# Side-chain swaps in a minibinder against a bacterial EF-hand protein

How can one binder surface suit a site where acidic and basic side chains lie among methionines, isoleucines and tyrosines? Covering nonpolar groups is generally favourable, but taking water from a charge is costly unless a partner replaces it. This mostly helical site on a bacterial EF-hand domain-containing protein poses that problem for a 91-residue minibinder.

Target sequence: MAKREFKNKRIKVIVKNIADDFRYSQDMGEYALLFYKADGDGMISGAQIDKMLEYVTTGLEELSKNIEWREEFLKDNAGIDEIKMLTNMKIIEEEYIELRNFLTK

Starting binder: SEKILNSEESKALLEDFRIKAEYYLKLISEAAKKKNAEHFFQAVRELEKLFKETQKIMSNSEDPEVEQKFLRAYYRFEQGMIKKIAKKLAS

Here is the predicted structure of the unmutated complex.
Amino acid sequence: MAKREFKNKRIKVIVKNIADDFRYSQDMGEYALLFYKADGDGMISGAQIDKMLEYVTTGLEELSKNIEWREEFLKDNAGIDEIKMLTNMKIIEEEYIELRNFLTK
Amino acid sequence: SEKILNSEESKALLEDFRIKAEYYLKLISEAAKKKNAEHFFQAVRELEKLFKETQKIMSNSEDPEVEQKFLRAYYRFEQGMIKKIAKKLAS
């Protein structure tokens, strides 16, 4: 099975950010271990591409729904903390979209 | 809440937050295993209080990368960890 290197600096940063998110939560599940290994290796094996794609696809679906609901809520209830969290969620959404596109090439 | 945090102070706050959040997540997990709803919700409320207090201080950080890491951690705990543990309590 062919390995896929993270030639793009942006993809390397995204994988590191997600791995760091797991590290801060001390997650030791199979998705966390997958991202730890990919971050350390600077690549993902062909055998693990489908698993990583599953994670980001499911996560993107949930995140997109949460963003939609928060945007509707904020029309009438905007606070600085809610705006900062929404901005952060959109940054994560962008990362997931870019990683998904990388994994489906 | 009016004190400006430099990068070193911001990183120290983030690390302190991580240690305290880990403690409360452990309490939440233990309460779920014992089916102790009172201790579960008490620990969740304390963790939420920690998030909010830390966010107020971090909002004065001059290191946007550290503030961003904190916001990512907060989102992860809220959306992933607490929901997953709550489902186990309900089962």

All structures and binding outcomes here are computed, and only experiments could confirm them. Each variant alters the incumbent, the best binder so far. Residues belong to the binder unless assigned to the target.

## 1. Position 68

How does threonine in place of Gln68 affect binding? Predicted binding suffers. Gln68, in helix 3, only grazes target Asn88 and Ile91, yet the variant has no reliable docked arrangement. Those light contacts explain little, though threonine's branched side chain may suit the helix poorly. Gln68 stays.

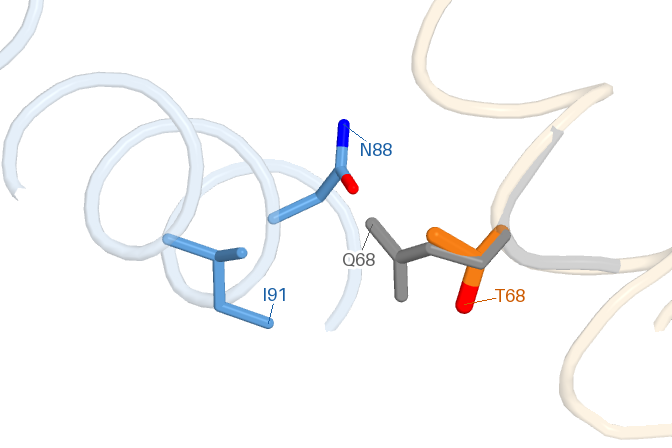
Threonine (orange) in place of Gln68 (gray), with target Asn88 and Ile91 (blue). Here and below, any dashes link polar atoms that lie close in one sampled model; the description keeps to bonds found in a majority of the models.

## 2. Position 72

What would happen with leucine in place of Arg72? Binding is predicted to weaken sharply. From helix 3, Arg72 forms salt bridges with target Asp21 and Glu95 and rests against target Ile92. Leucine offers nonpolar bulk but no charge, probably why the variant cannot be placed with confidence. Arg72 stays.

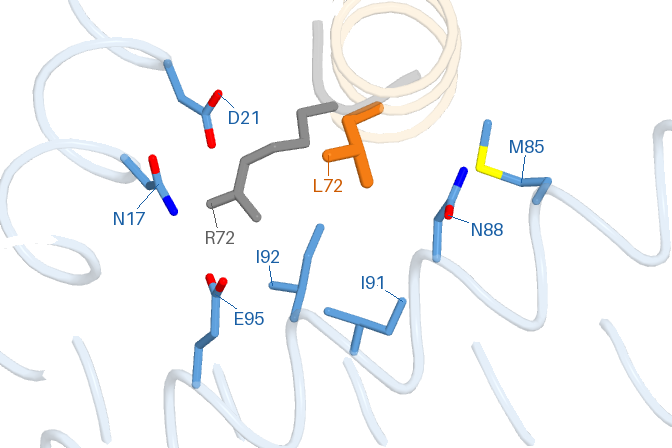
Leucine in place of Arg72, with target Asp21, Ile92 and Glu95.

## 3. Position 78

Does the variant with proline in place of Glu78 retain less affinity than the incumbent? Yes, far less by prediction. Glu78 pairs with target Arg70. Proline removes the charge and may also distort helix 3, and either could explain the uncertain docking. Glu78 is kept.

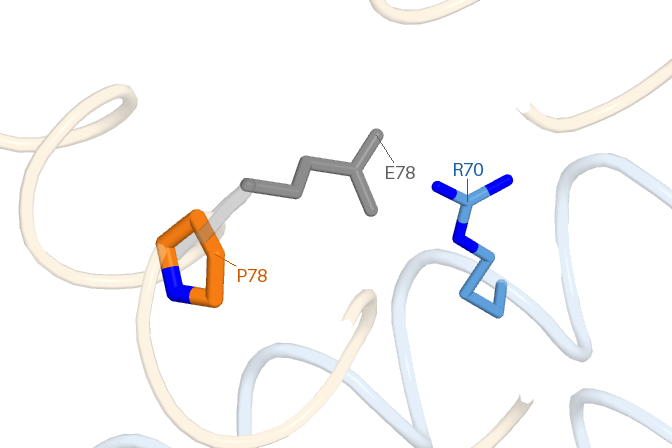
Proline in place of Glu78, with target Arg70.

## 4. Position 72

Does glutamate in place of Arg72 give tighter binding? No, computed binding is much weaker. An acid now occupies the position that paired with target Asp21 and Glu95, plausibly turning attraction into repulsion. No dependable complex emerges, and the swap is dropped.

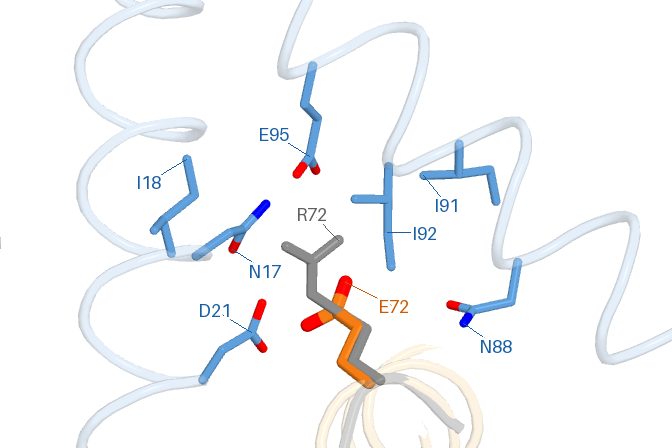
Glutamate in place of Arg72, overlaid on the incumbent's pose, with target Asp21 and Glu95.

## 5. Positions 72 and 75

Do lysine in place of Arg72 and valine in place of Tyr75 sacrifice binding strength? Yes, the predicted loss is large. Lysine keeps the charge but lacks arginine's broad hydrogen-bonding tip, while valine removes the helix 3 ring lying against target Leu63 and Met89. The bound geometry is uncertain, and neither swap can be blamed alone. Both are discarded.

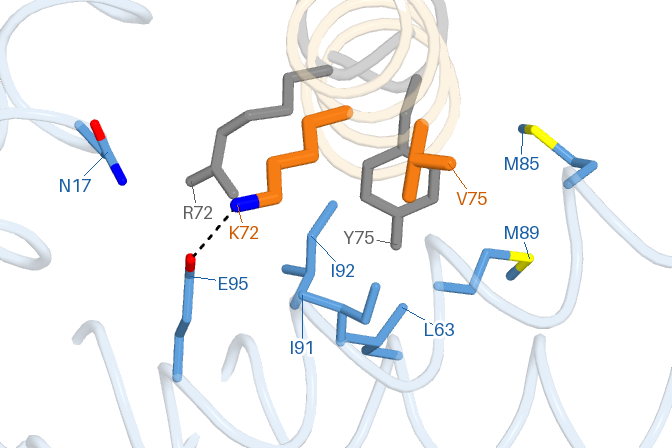
Lysine in place of Arg72 and valine in place of Tyr75, with target Leu63, Met89 and Glu95.

## 6. Positions 59 and 76

What is the effect of asparagine in place of Ser59 together with methionine in place of Arg76? Modelled binding improves. In helix 2, Ser59 only brushes target Lys84, whereas Asn59 leans on it, shares a backbone hydrogen bond with it and hydrogen-bonds to target Asp81.

In helix 3, Met76 still lies against target Asp21 but gives up arginine's salt bridge there and its hydrogen bonds to target Tyr55 and Tyr96. Asparagine's longer reach may help, as may methionine's easier burial, but their contributions cannot be separated. Both enter the new incumbent.

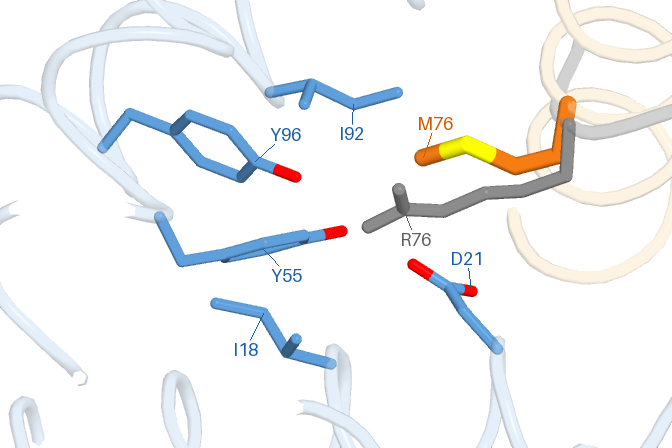
Methionine in place of Arg76, with target Asp21, Tyr55 and Tyr96.

## 7. Position 71

What would follow from phenylalanine in place of Leu71? Binding is expected to weaken. Leu71, in helix 3, nestles against target Lys84 and Asn88, with a backbone hydrogen bond to the latter. Phenylalanine adds contact with target Met85 but loses that bond, suggesting that the ring disturbs a close fit. Leu71 remains.

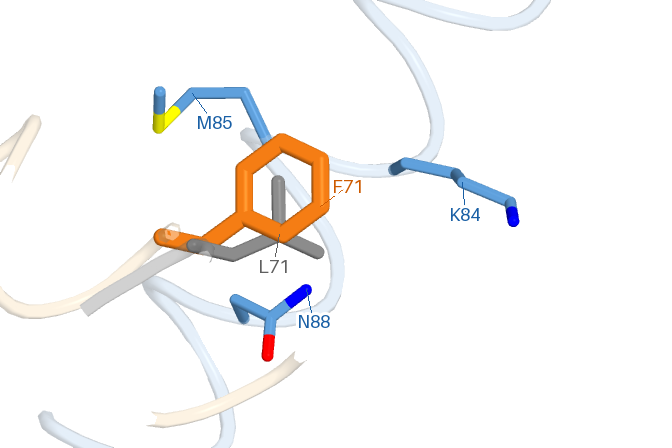
Phenylalanine in place of Leu71, with target Lys84, Met85 and Asn88.

## 8. Position 74

Does tryptophan in place of Tyr74 leave less affinity? No, predicted affinity is about the same. Either ring on helix 3 covers target Met85, so extra aromatic area seems to add little. Elsewhere, Lys83 loses a salt bridge to target Glu62. The incumbent stands.

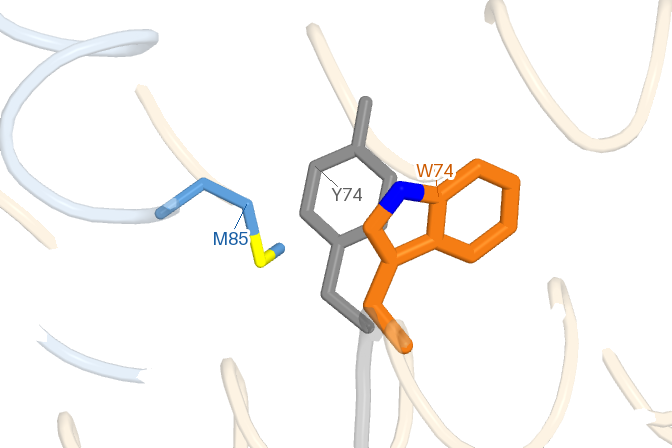
Tryptophan in place of Tyr74, with target Met85.

## 9. Positions 72 and 79

With valine in place of Arg72 and leucine in place of Gln79, is binding tighter? No, it is predicted to be far weaker. These nonpolar helix 3 residues cannot reproduce arginine's salt bridges or glutamine's hydrogen bond to target Asn66, and docking is unreliable. Earlier variants make the loss of Arg72 the likelier cause, although Leu79 is untested alone. Neither is kept.

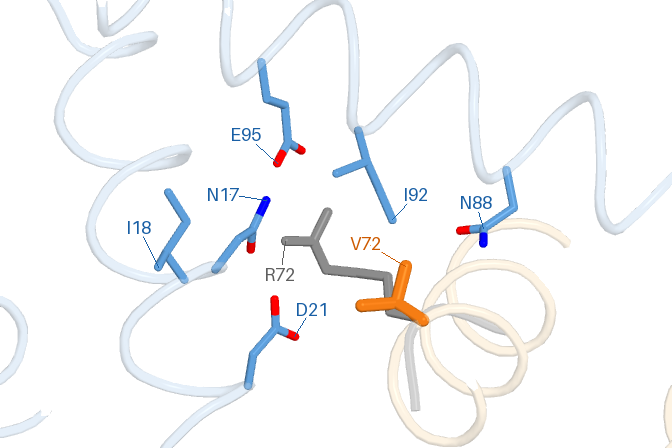
Valine in place of Arg72, overlaid on the incumbent's pose, with target Asp21 and Glu95.

## 10. Position 79

Does histidine in place of Gln79 cost binding strength? No, computed strength is roughly preserved. Histidine keeps the hydrogen bond to target Asn66 and also bonds to target Glu62, perhaps gaining little because water competes for such groups. Gln79 stays.

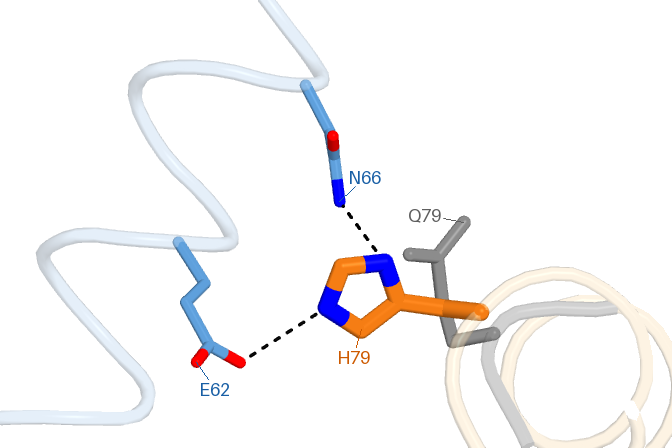
Histidine in place of Gln79, with target Glu62 and Asn66.

## 11. Position 78

How does aspartate in place of Glu78 affect binding? Predicted binding is essentially unaltered. The shorter acid hardly reaches target Arg70, and the salt bridge disappears. That bridge therefore looks dispensable, which points to helix distortion as proline's problem. The incumbent keeps Glu78.

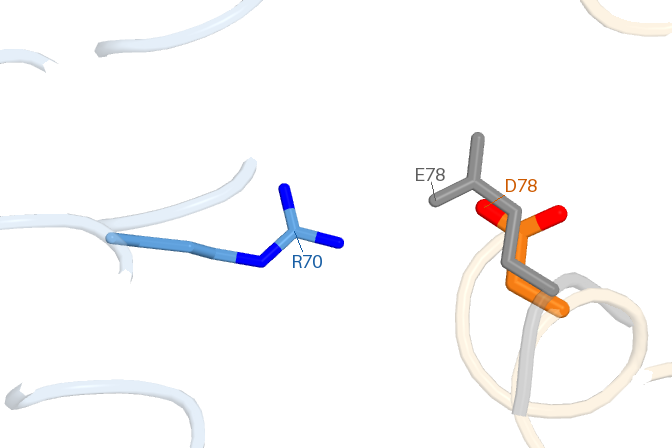
Aspartate in place of Glu78, with target Arg70.

## 12. Position 18

What would glutamate in place of Arg18 do? Binding is predicted to improve greatly. Arg18, in helix 1, rests on target Tyr24, which glutamate only skims. Elsewhere, Leu25 gains contact with target Gln26, and Leu71 and Tyr75 with target Met85. Hydrogen bonds from Glu22 to target Gln26 and from Gln79 to target Asn66 vanish, as does Asn59's packing against target Lys84.

The local contact does not explain the gain, though reversing the charge may let the binder settle differently. This variant becomes the incumbent.

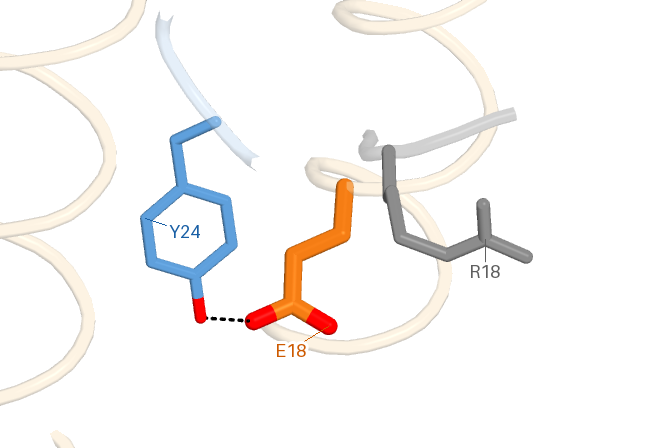
Glutamate in place of Arg18, with target Tyr24.

## 13. Position 76

Does glutamine in place of Met76 lower affinity? No, modelled affinity is much the same. Methionine touches target Asp21 and Ile92. Glutamine stays against the aspartate and hydrogen-bonds to it but leaves the isoleucine, apparently an even trade. Met76 is retained.

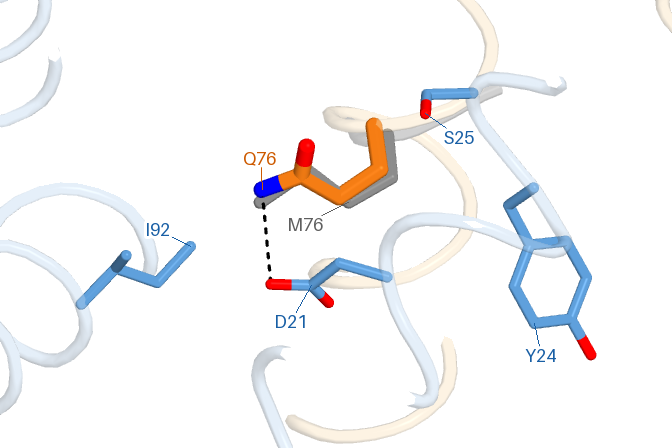
Glutamine in place of Met76, with target Asp21 and Ile92.

## 14. Position 72

Does the variant with threonine in place of Arg72 bind more tightly? No, predicted binding is far weaker. Short, neutral threonine seems unable to replace arginine's salt bridges or its packing along target Asn17, Asp21 and Ile92. The variant finds no convincing placement and is set aside.

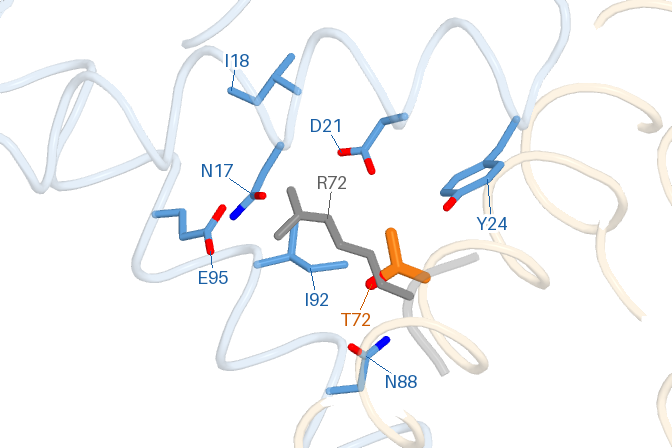
Threonine in place of Arg72, overlaid on the incumbent's pose, with target Asp21, Ile92 and Glu95.

## 15. Position 83

Does histidine in place of Lys83 sacrifice strength? No, predicted strength holds about level. Lys83, in helix 3, has no consistent target partner in this incumbent. Histidine hydrogen-bonds to target Glu62, but as at position 79, that bond seems worth little. Lys83 stays.

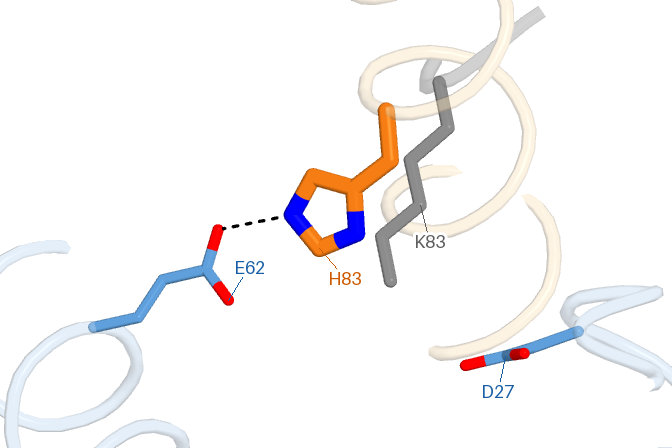
Histidine in place of Lys83, with target Asp27 and Glu62.

## 16. Position 25

What is the effect of serine in place of Leu25? Computed binding suffers badly. Leu25, in helix 1, sits against target loop residue Gln26, whereas serine merely grazes target Tyr24. Leu71 also loses target Met85, although Gln79 regains its hydrogen bond to target Asn66. Leucine's bulk may help seat the whole binder, and it is kept.

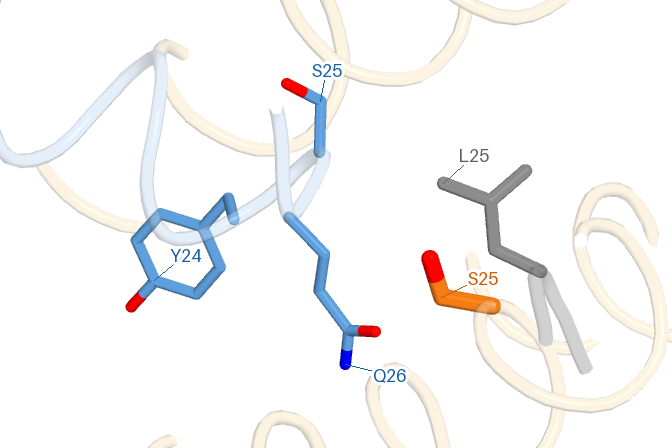
Serine in place of Leu25, with target Tyr24, Ser25 and Gln26.

## 17. Position 76

What would happen with phenylalanine in place of Met76? Binding is expected to improve. The ring keeps methionine's contacts with target Asp21 and Ile92 and also reaches target Tyr24, plausibly filling the space more completely. This variant becomes the incumbent.

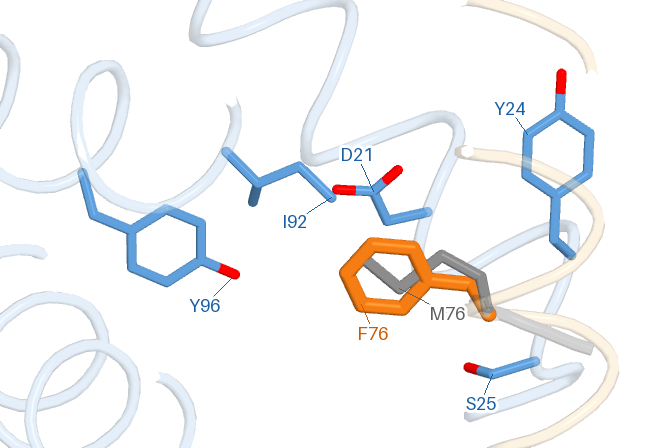
Phenylalanine in place of Met76, with target Asp21, Tyr24 and Ile92.

## 18. Position 75

Does leucine in place of Tyr75 leave less affinity than the incumbent has? No, predicted affinity is about equal. Tyrosine contacts target Leu63, Met85 and Met89 and hydrogen-bonds to target Asn66, while leucine retains only target Met85. The contacts do not explain this tolerance. Tyr75 stays.

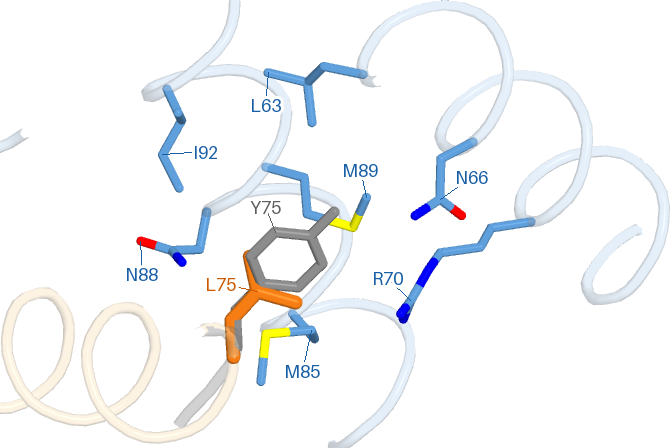
Leucine in place of Tyr75, with target Leu63, Asn66, Met85 and Met89.

## What the target wants

Variant 17 ranks best overall, with a confidently modelled interface and far better predicted binding than the start. It carries glutamate in place of Arg18, asparagine in place of Ser59 and phenylalanine in place of Arg76.

Final binder: SEKILNSEESKALLEDFEIKAEYYLKLISEAAKKKNAEHFFQAVRELEKLFKETQKIMNNSEDPEVEQKFLRAYYFFEQGMIKKIAKKLAS

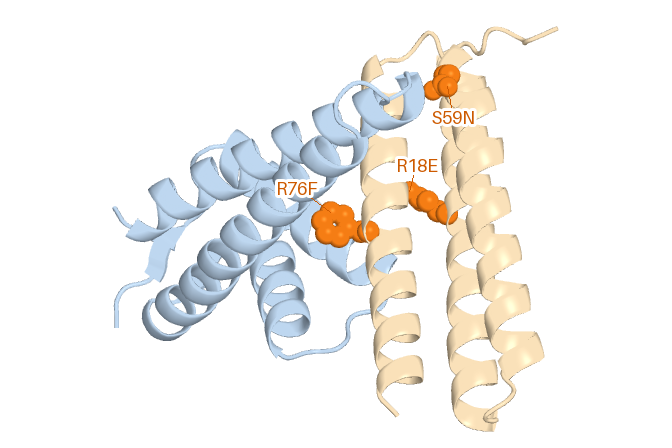
The final complex, with the target pale blue, the binder pale orange and side chains differing from the start as orange spheres.

The predictions favour an interface centred on helix 3, with Arg72 pairing with target Asp21 and Glu95, Leu71 fitting against target Lys84, Met85 and Asn88, and an aromatic Phe76 reaching target Tyr24 and Ile92. On helix 1, they favour leucine's bulk at position 25 and glutamate over arginine at 18. On helix 2, Asn59 hydrogen-bonds to target Asp81 and Lys84, though its separate benefit is untested.

Positions 74, 75, 78, 79 and 83 each tolerate an alternative without predicted gain. The changes to avoid are replacing Arg72, putting proline at 78 or threonine at 68, enlarging Leu71 to phenylalanine and shrinking Leu25 to serine.